Client: The target is a bacterial DUF4325 domain-containing protein.

Target sequence: MVSMAYKKIELENNQTLIISDLSREISADAYVVIMKANIEINIEKELFFEAPLSDFKFEDILATLGDKVIYEYKIERNFIMSKEKDRVFETLVKTFLDNLGQYVAKPNFPGKFILKEYKDRIK

Starting minibinder sequence: MTAEEALEQMKIIKKKIEAKKVEFQATYDAGRPHDEVMRVFAQLEGIYITYDDLYYLWKALRQ

Predicted starting complex, target first:
């Protein structure tokens, strides 16, 4: 089951970006504010039109990684006052979307990320 | 630190944010490896956090 999402964004590369609020109260007046961003990328041949495989074979990638990979970015801010919790969380979201959002939305990002994960796995 | 000093530091950090944003944009536009893009983004995020900490300090000091 997908945890409760704060925001679900359909990217131009047809991937779905899910932003989750994992913040938790640590005392009566304080939170740890946690933002998680992930993209579940199904491994399909079409993704490599924009990110050519070169010497790698699709069948080897699939056998090594399975049928999907998960991109994840997570950041936390500790000891945030309860009255500032929402503002801090929304600032983390805005910083992520304004800067990294364009990178993960690129047509070649899913294929390049899969290749990076594959290369890391076979080292 | 006075409120005026905190505000001046915020201006300095704001300029660092803008410079790092340019570097980040150039890094991913150049097609650099994923790990490099994420490292530069982590640097940018750290500068934003510093700015936010200064903002809180300035708010406390101006009263």
């Amino acid at each position: 089951m997908v945890s409760m999402a704060y925001k679900k964004i359909e990217l131009e590369n047809n991937q779905t970006l899910i932003i989750s609020d994992l913040s938790r109260e640590i005392s009566a007046d304080a939170y740890v504010v946690i933002m998680k961003a992930n993209i579940e990328i199904n491994i399909e041949k079409e993704l490599f039109f924009e990110a050519p495989l070169s010497d790698f074979k699709f069948e080897d990638i699939l056998a090594t990684l399975g049928d999907k990979v998960i991109y994840e970015y997570k950041i936390e801010r500790n000891f945030i006052m309860s009255k500032e919790k929402d503002r801090v969380f929304e600032t983390l979201v805005k910083t992520f979307l304004d800067n990294l959002g364009q990178y993960v939305a690129k047509p070649n990002f899913p294929g390049k990320f899969i290749l990076k994960e594959y290369k890391d796995r076979i080292k | 630190m006075t409120a005026e000093e905190a505000l001046e530091q915020m201006k300095i950090i704001k300029k660092k944010i803008e410079a790092k944003k340019v570097e980040f944009q150039a890094t991913y536009d150049a097609g650099r490896p994923h790990d490099e893009v994420m490292r530069v983004f982590a640097q940018l995020e750290g500068i934003y956090i510093t700015y936010d900490d200064l903002y809180y300090l300035w708010k406390a000091l101006r009263q």

Consultant: All the structures and binding effects we discuss are computed predictions, not measurements.

Client: Binder Q25, on helix 1, only grazes target Q102. I'm curious whether Q25F leaves the target bound more firmly than the starting design does.

Consultant: No, about as firmly, by prediction. F25 rests against target N99 and Q102, but covering these polar side chains seems to add little here. The starting design remains our template, the best so far.

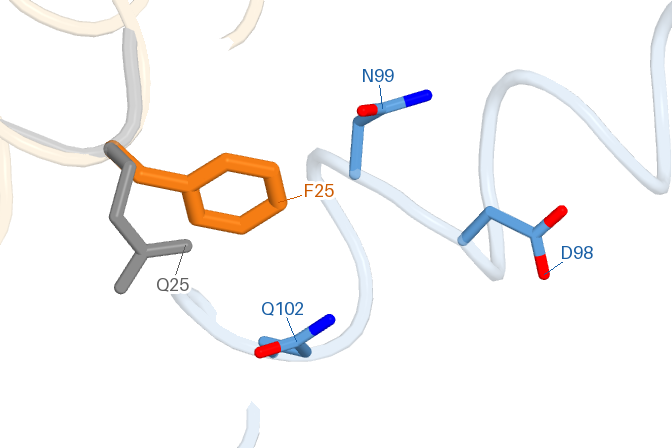
Q25F beside target D98, N99 and Q102, with the old side chain gray, the new one orange and target residues blue. Here and below, any dashes link polar atoms that lie close in one sampled model; only those that persist from model to model count as bonds in the text.

Client: Binder F24 lies against target N99 and L100. Is the F24Y candidate predicted to improve on the template?

Consultant: No, it is a large step backward, with no reliable binding pose. Tyrosine adds only a hydroxyl, so the site may lack room or a hydrogen-bond partner for it.

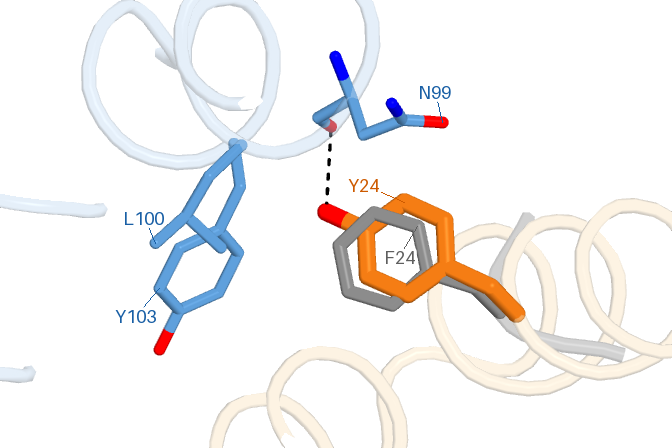
F24Y with target N99, L100 and Y103.

Client: Binder G31, in the loop, skims target K112, while L44 on helix 2 meets target N99. Do G31Y and L44T together make a better or a worse binder?

Consultant: A far worse one, as modelled, with no trustworthy placement on the target. Losing glycine could strain the loop, and threonine is shorter and less suited to a helix than leucine. Either change could be responsible.

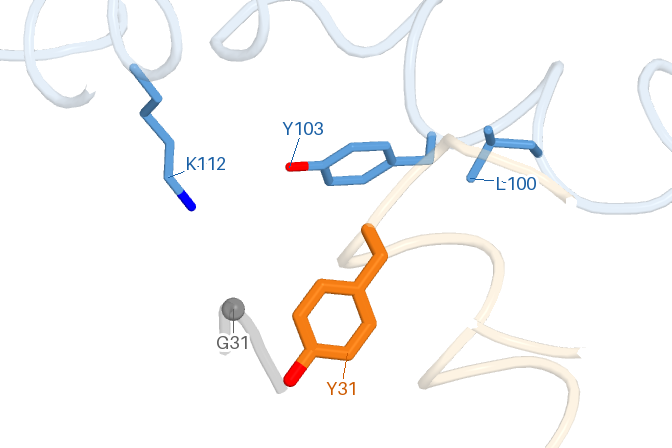
G31Y laid onto the earlier design's pose, near target L100, Y103 and K112.

Client: Returning to binder F24 and its contact with target N99 and L100, does F24R hold the target more firmly than the template?

Consultant: No, much less firmly in the prediction, and no convincing pose emerges. A flexible, charged side chain probably substitutes poorly for a flat ring beside the target's leucine.

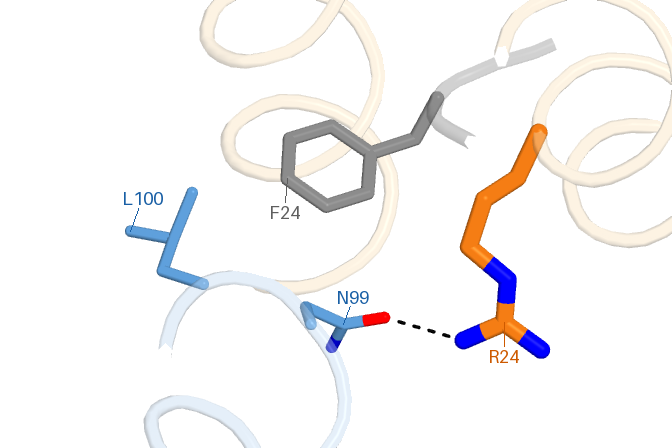
F24R with target N99 and L100.

Client: Binder Y28 touches target Q102, Y103 and K106, with a hydrogen bond to Q102 and a backbone one to K106. Is Y28V a predicted improvement?

Consultant: Yes, a large one, and this candidate becomes the template. V28 gives up both bonds but stays against target Y103 and K106, while binder Q25 now hydrogen-bonds to target Q102. A compact side chain may let the surrounding surfaces settle together better.

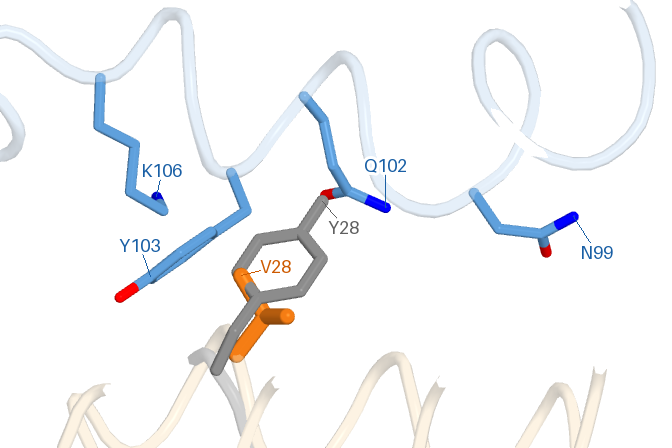
Y28V among target N99, Q102, Y103 and K106.

Client: Besides that V28 contact with target Y103 and K106, binder E45 hydrogen-bonds to target Y73 and leans on I75. Can you assess whether V28F with E45D gives a better or a worse binder?

Consultant: A much worse binder is predicted. F28 adds contact with target Q102, D45 loses the bond and scarcely reaches target I75, and binder D35 sits near the like-charged target D120. Restoring a bulky ring may undo valine's benefit, though the shorter acid could also contribute.

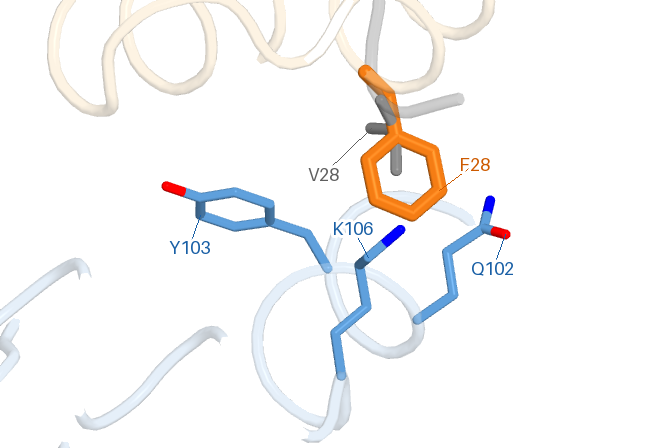
V28F with target Q102, Y103 and K106.

Client: What about F24H, replacing the binder ring that meets target N99 and L100? Is the target bound more firmly?

Consultant: No, the expected hold is about the same, so the template keeps F24. H24 preserves both contacts, although binder V28 loses target K106 and binder D35 nears target D120. Histidine's tolerance suggests that a compact, flat ring matters more here than strict hydrophobicity.

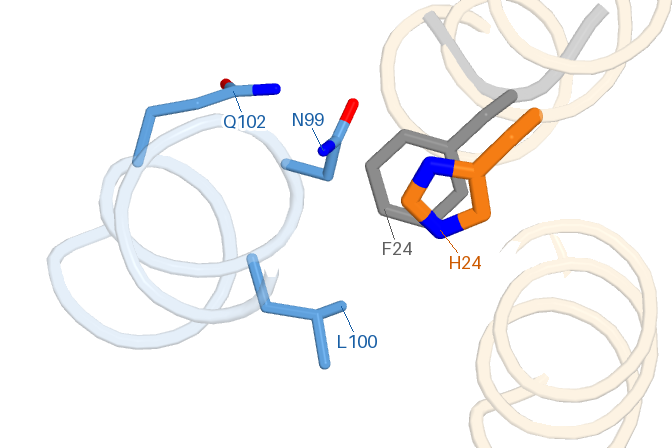
F24H beside target N99, L100 and Q102.

Client: Binder D35 forms a salt bridge with target K116, and binder E45 engages target Y73 and I75. Is D35W with E45H predicted to be an improvement?

Consultant: No, a big step backward. W35 finds no stable partner. H45 keeps the hydrogen bond and touches target Y73, I75, L92 and T95, while binder F41 loses target T95. The missing salt bridge or crowding by histidine might explain it, but the two aren't separated.

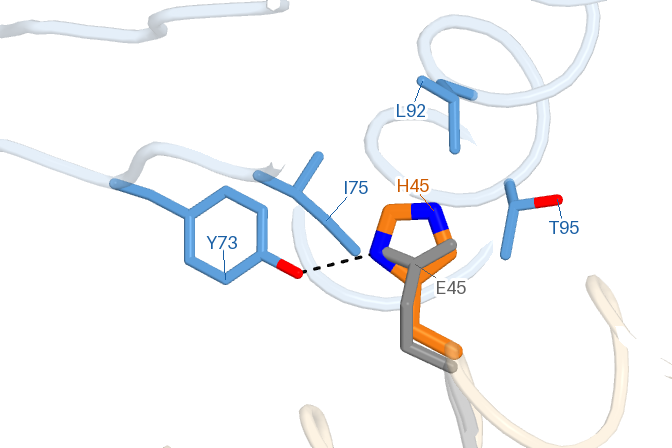
E45H among target Y73, I75, L92 and T95.

Client: Binder Q25 hydrogen-bonds to target Q102, and binder Y56 both touches and hydrogen-bonds to target E84 and R87. Do Q25F and Y56N make a better or a worse binder?

Consultant: A better one, by prediction, and both enter the template. F25 covers target N99 and Q102, and N56 bonds to target R87. Binder R32 gains a backbone hydrogen bond to target K112, and binder K59 pairs with target E84, though near the positive R87. Binder F41 loses target F96. Q25F alone is neutral on the starting design, which hints at a benefit from removing Y56, but the backgrounds differ.

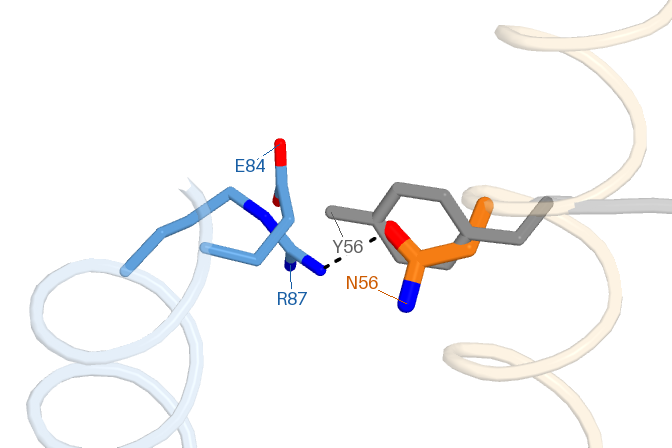
Y56N with target E84 and R87.

Client: Binder D29 just brushes target K106. I'm curious whether D29N gives a firmer hold.

Consultant: No, the computed hold is about equal, and the template stands. N29 is just as marginal a contact, so the charge here probably matters little.

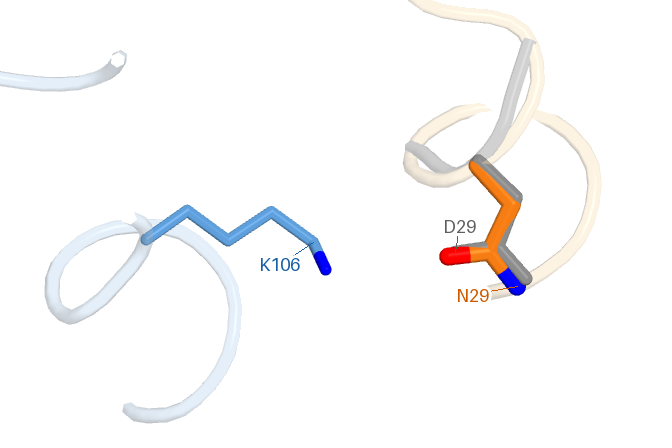
D29N near target K106.

Client: Binder N56 hydrogen-bonds to target R87. Is N56M predicted to improve on the template?

Consultant: Yes, it is an improvement, and M56 is carried forward. It trades that bond for packing against target E84. Methionine's flexible chain may fit along the glutamate's carbons, whereas an exposed hydrogen bond competes with water and often earns little.

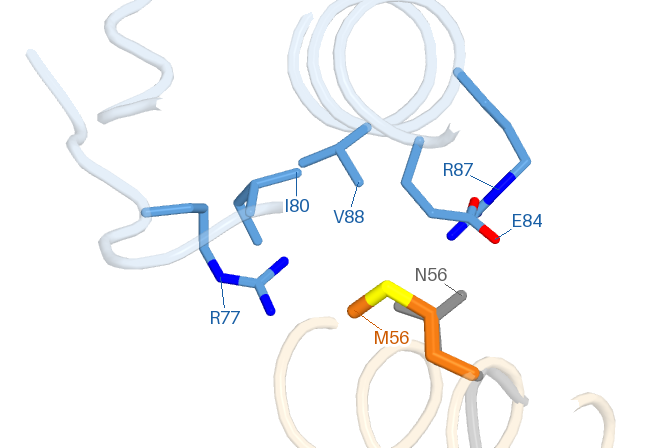
N56M among target R77, I80, E84, R87 and V88.

Client: Binder I49 rests on target R77. Does I49E turn this into a better or a worse binder?

Consultant: Neither; it stays comparable in the prediction, so I49 remains. E49 keeps the contact and adds a salt bridge with target R77, but binder E45 loses its bond to target Y73. The cost of drawing a charge out of water may offset the gain.

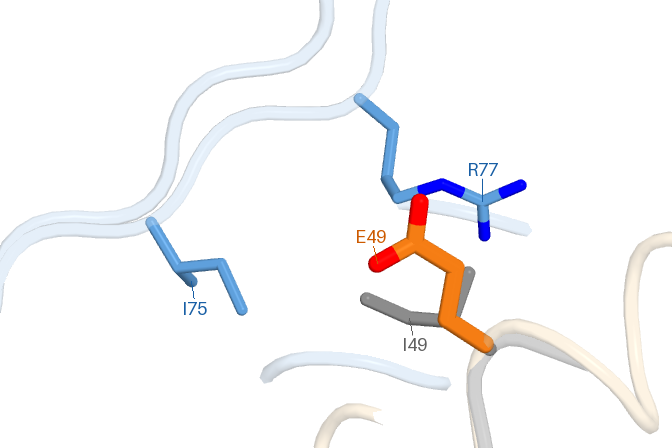
I49E beside target I75 and R77.

Client: Binder F25 lies over target N99 and Q102, and binder D52 forms salt bridges with target R77 and R87. Do F25Y and D52N leave the target bound more firmly?

Consultant: No, less firmly, as modelled. Y25 hydrogen-bonds to target N99 and the backbone of D98, while N52 has only a hydrogen bond to target R87. Neutralizing an acid between two arginines is a plausible cause, though neither change is seen alone.

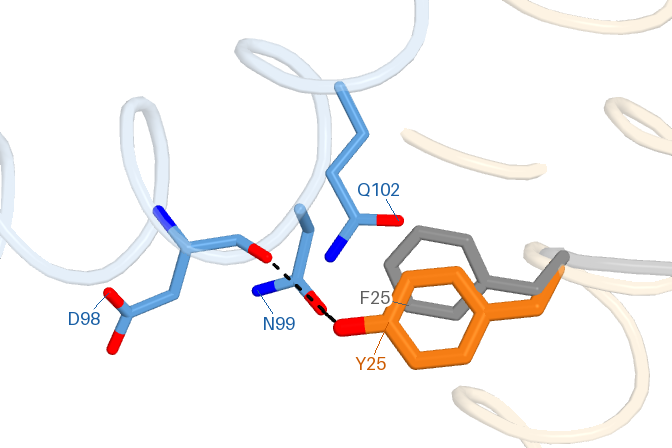
F25Y with target D98, N99 and Q102.

Client: Binder H34 nestles among target Y71, Y103, F113 and K116, hydrogen-bonding to Y103. Is H34R a predicted improvement when paired with F25S, which removes the ring on target N99 and Q102?

Consultant: No, a major step backward. S25 hardly reaches target Q102. R34 touches target Y103 and F113 and pairs with E117, but loses the hydrogen bond and brings positive charge near target K116. The binder's R32 and D35 also lose their bonds to target K112 and K116. Lost packing and repulsion may both contribute.

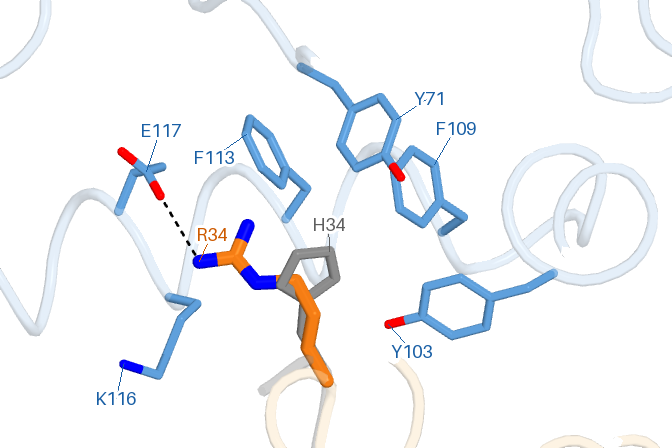
H34R among target Y71, Y103, F113, K116 and E117.

Client: Back at binder I49, against target R77, does I49V make a better or a worse binder?

Consultant: Neither; predicted binding is comparable, and the template is unchanged. V49 still meets target R77, so isoleucine's extra carbon seems dispensable.

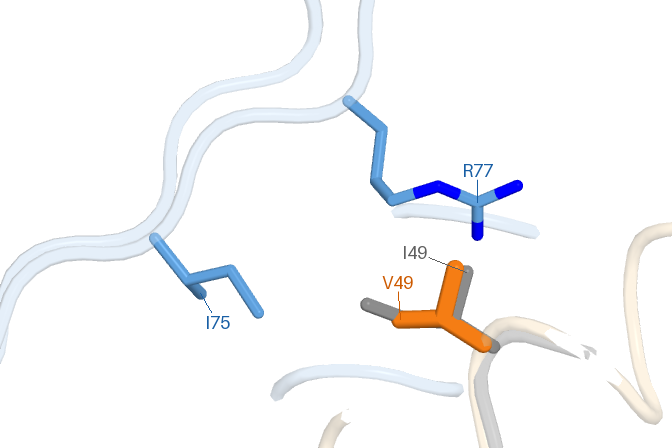
I49V with target I75 and R77.

Client: Binder F41 sits among target Y73, T95, N99 and L100. Does F41L hold the target more firmly?

Consultant: No, far less firmly by prediction, with no dependable pose. Leucine is hydrophobic too, but probably cannot span this patch as the broad ring does.

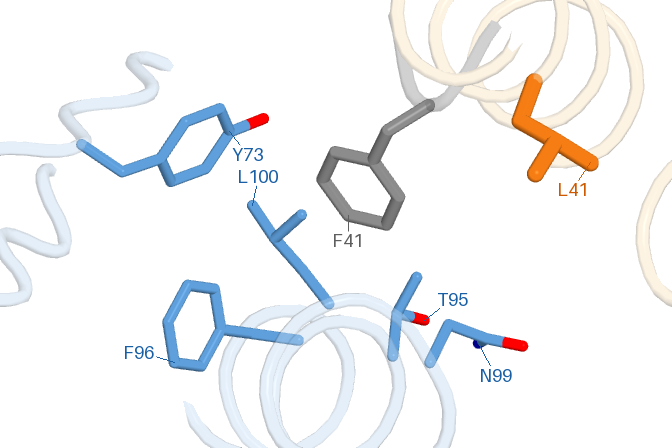
F41L laid onto the earlier design's pose, with target Y73, T95, F96, N99 and L100.

Client: Binder E45 bonds to target Y73 and touches I75, while binder M56 lies on target E84. Is E45A with M56I predicted to be an improvement?

Consultant: No, roughly equal, so neither is kept. A45 only grazes target Y73 and I75, and I56 skims target R77, E84, R87 and V88. Binder I49 picks up target I75, which may compensate, but the contacts don't fully explain why so little is lost.

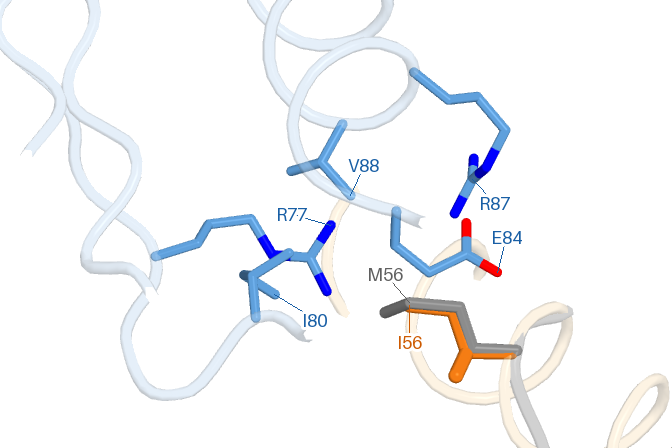
M56I among target R77, I80, E84, R87 and V88.

Client: Which candidate ranks best overall?

Consultant: The one carrying Q25F, Y28V and Y56M relative to the start. It is predicted to bind far better than the starting design, with a confidently modelled interface.

Final sequence: MTAEEALEQMKIIKKKIEAKKVEFFATVDAGRPHDEVMRVFAQLEGIYITYDDLYMLWKALRQ

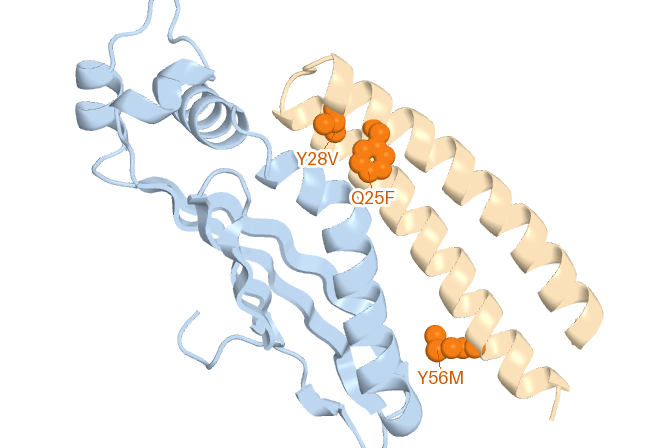
The whole final complex, with the target pale blue, the binder pale orange and side chains that differ from the start as orange spheres.

Client: What does this target want from a binder?

Consultant: The predictions favor flat rings against the target helix around N99 and L100. That means phenylalanine rather than leucine at binder position 41, and phenylalanine or histidine at 24, avoiding tyrosine and arginine. They favor compact valine at 28, against target Y103 and K106, and methionine over asparagine at 56, beside target E84. Phenylalanine fits at 25, though its own benefit is unproven.

They also favor keeping binder H34 among the target's aromatic residues, binder D35 opposite target K116, and binder D52 between target R77 and R87, although that evidence comes from paired changes. Binder positions 29 and 49 look tolerant, and E45's hydrogen bond appears dispensable. An added hydrogen bond or salt bridge does not guarantee stronger predicted binding, so match each side chain's size and shape to its site first, and avoid removing the acids that face the target's positive charges.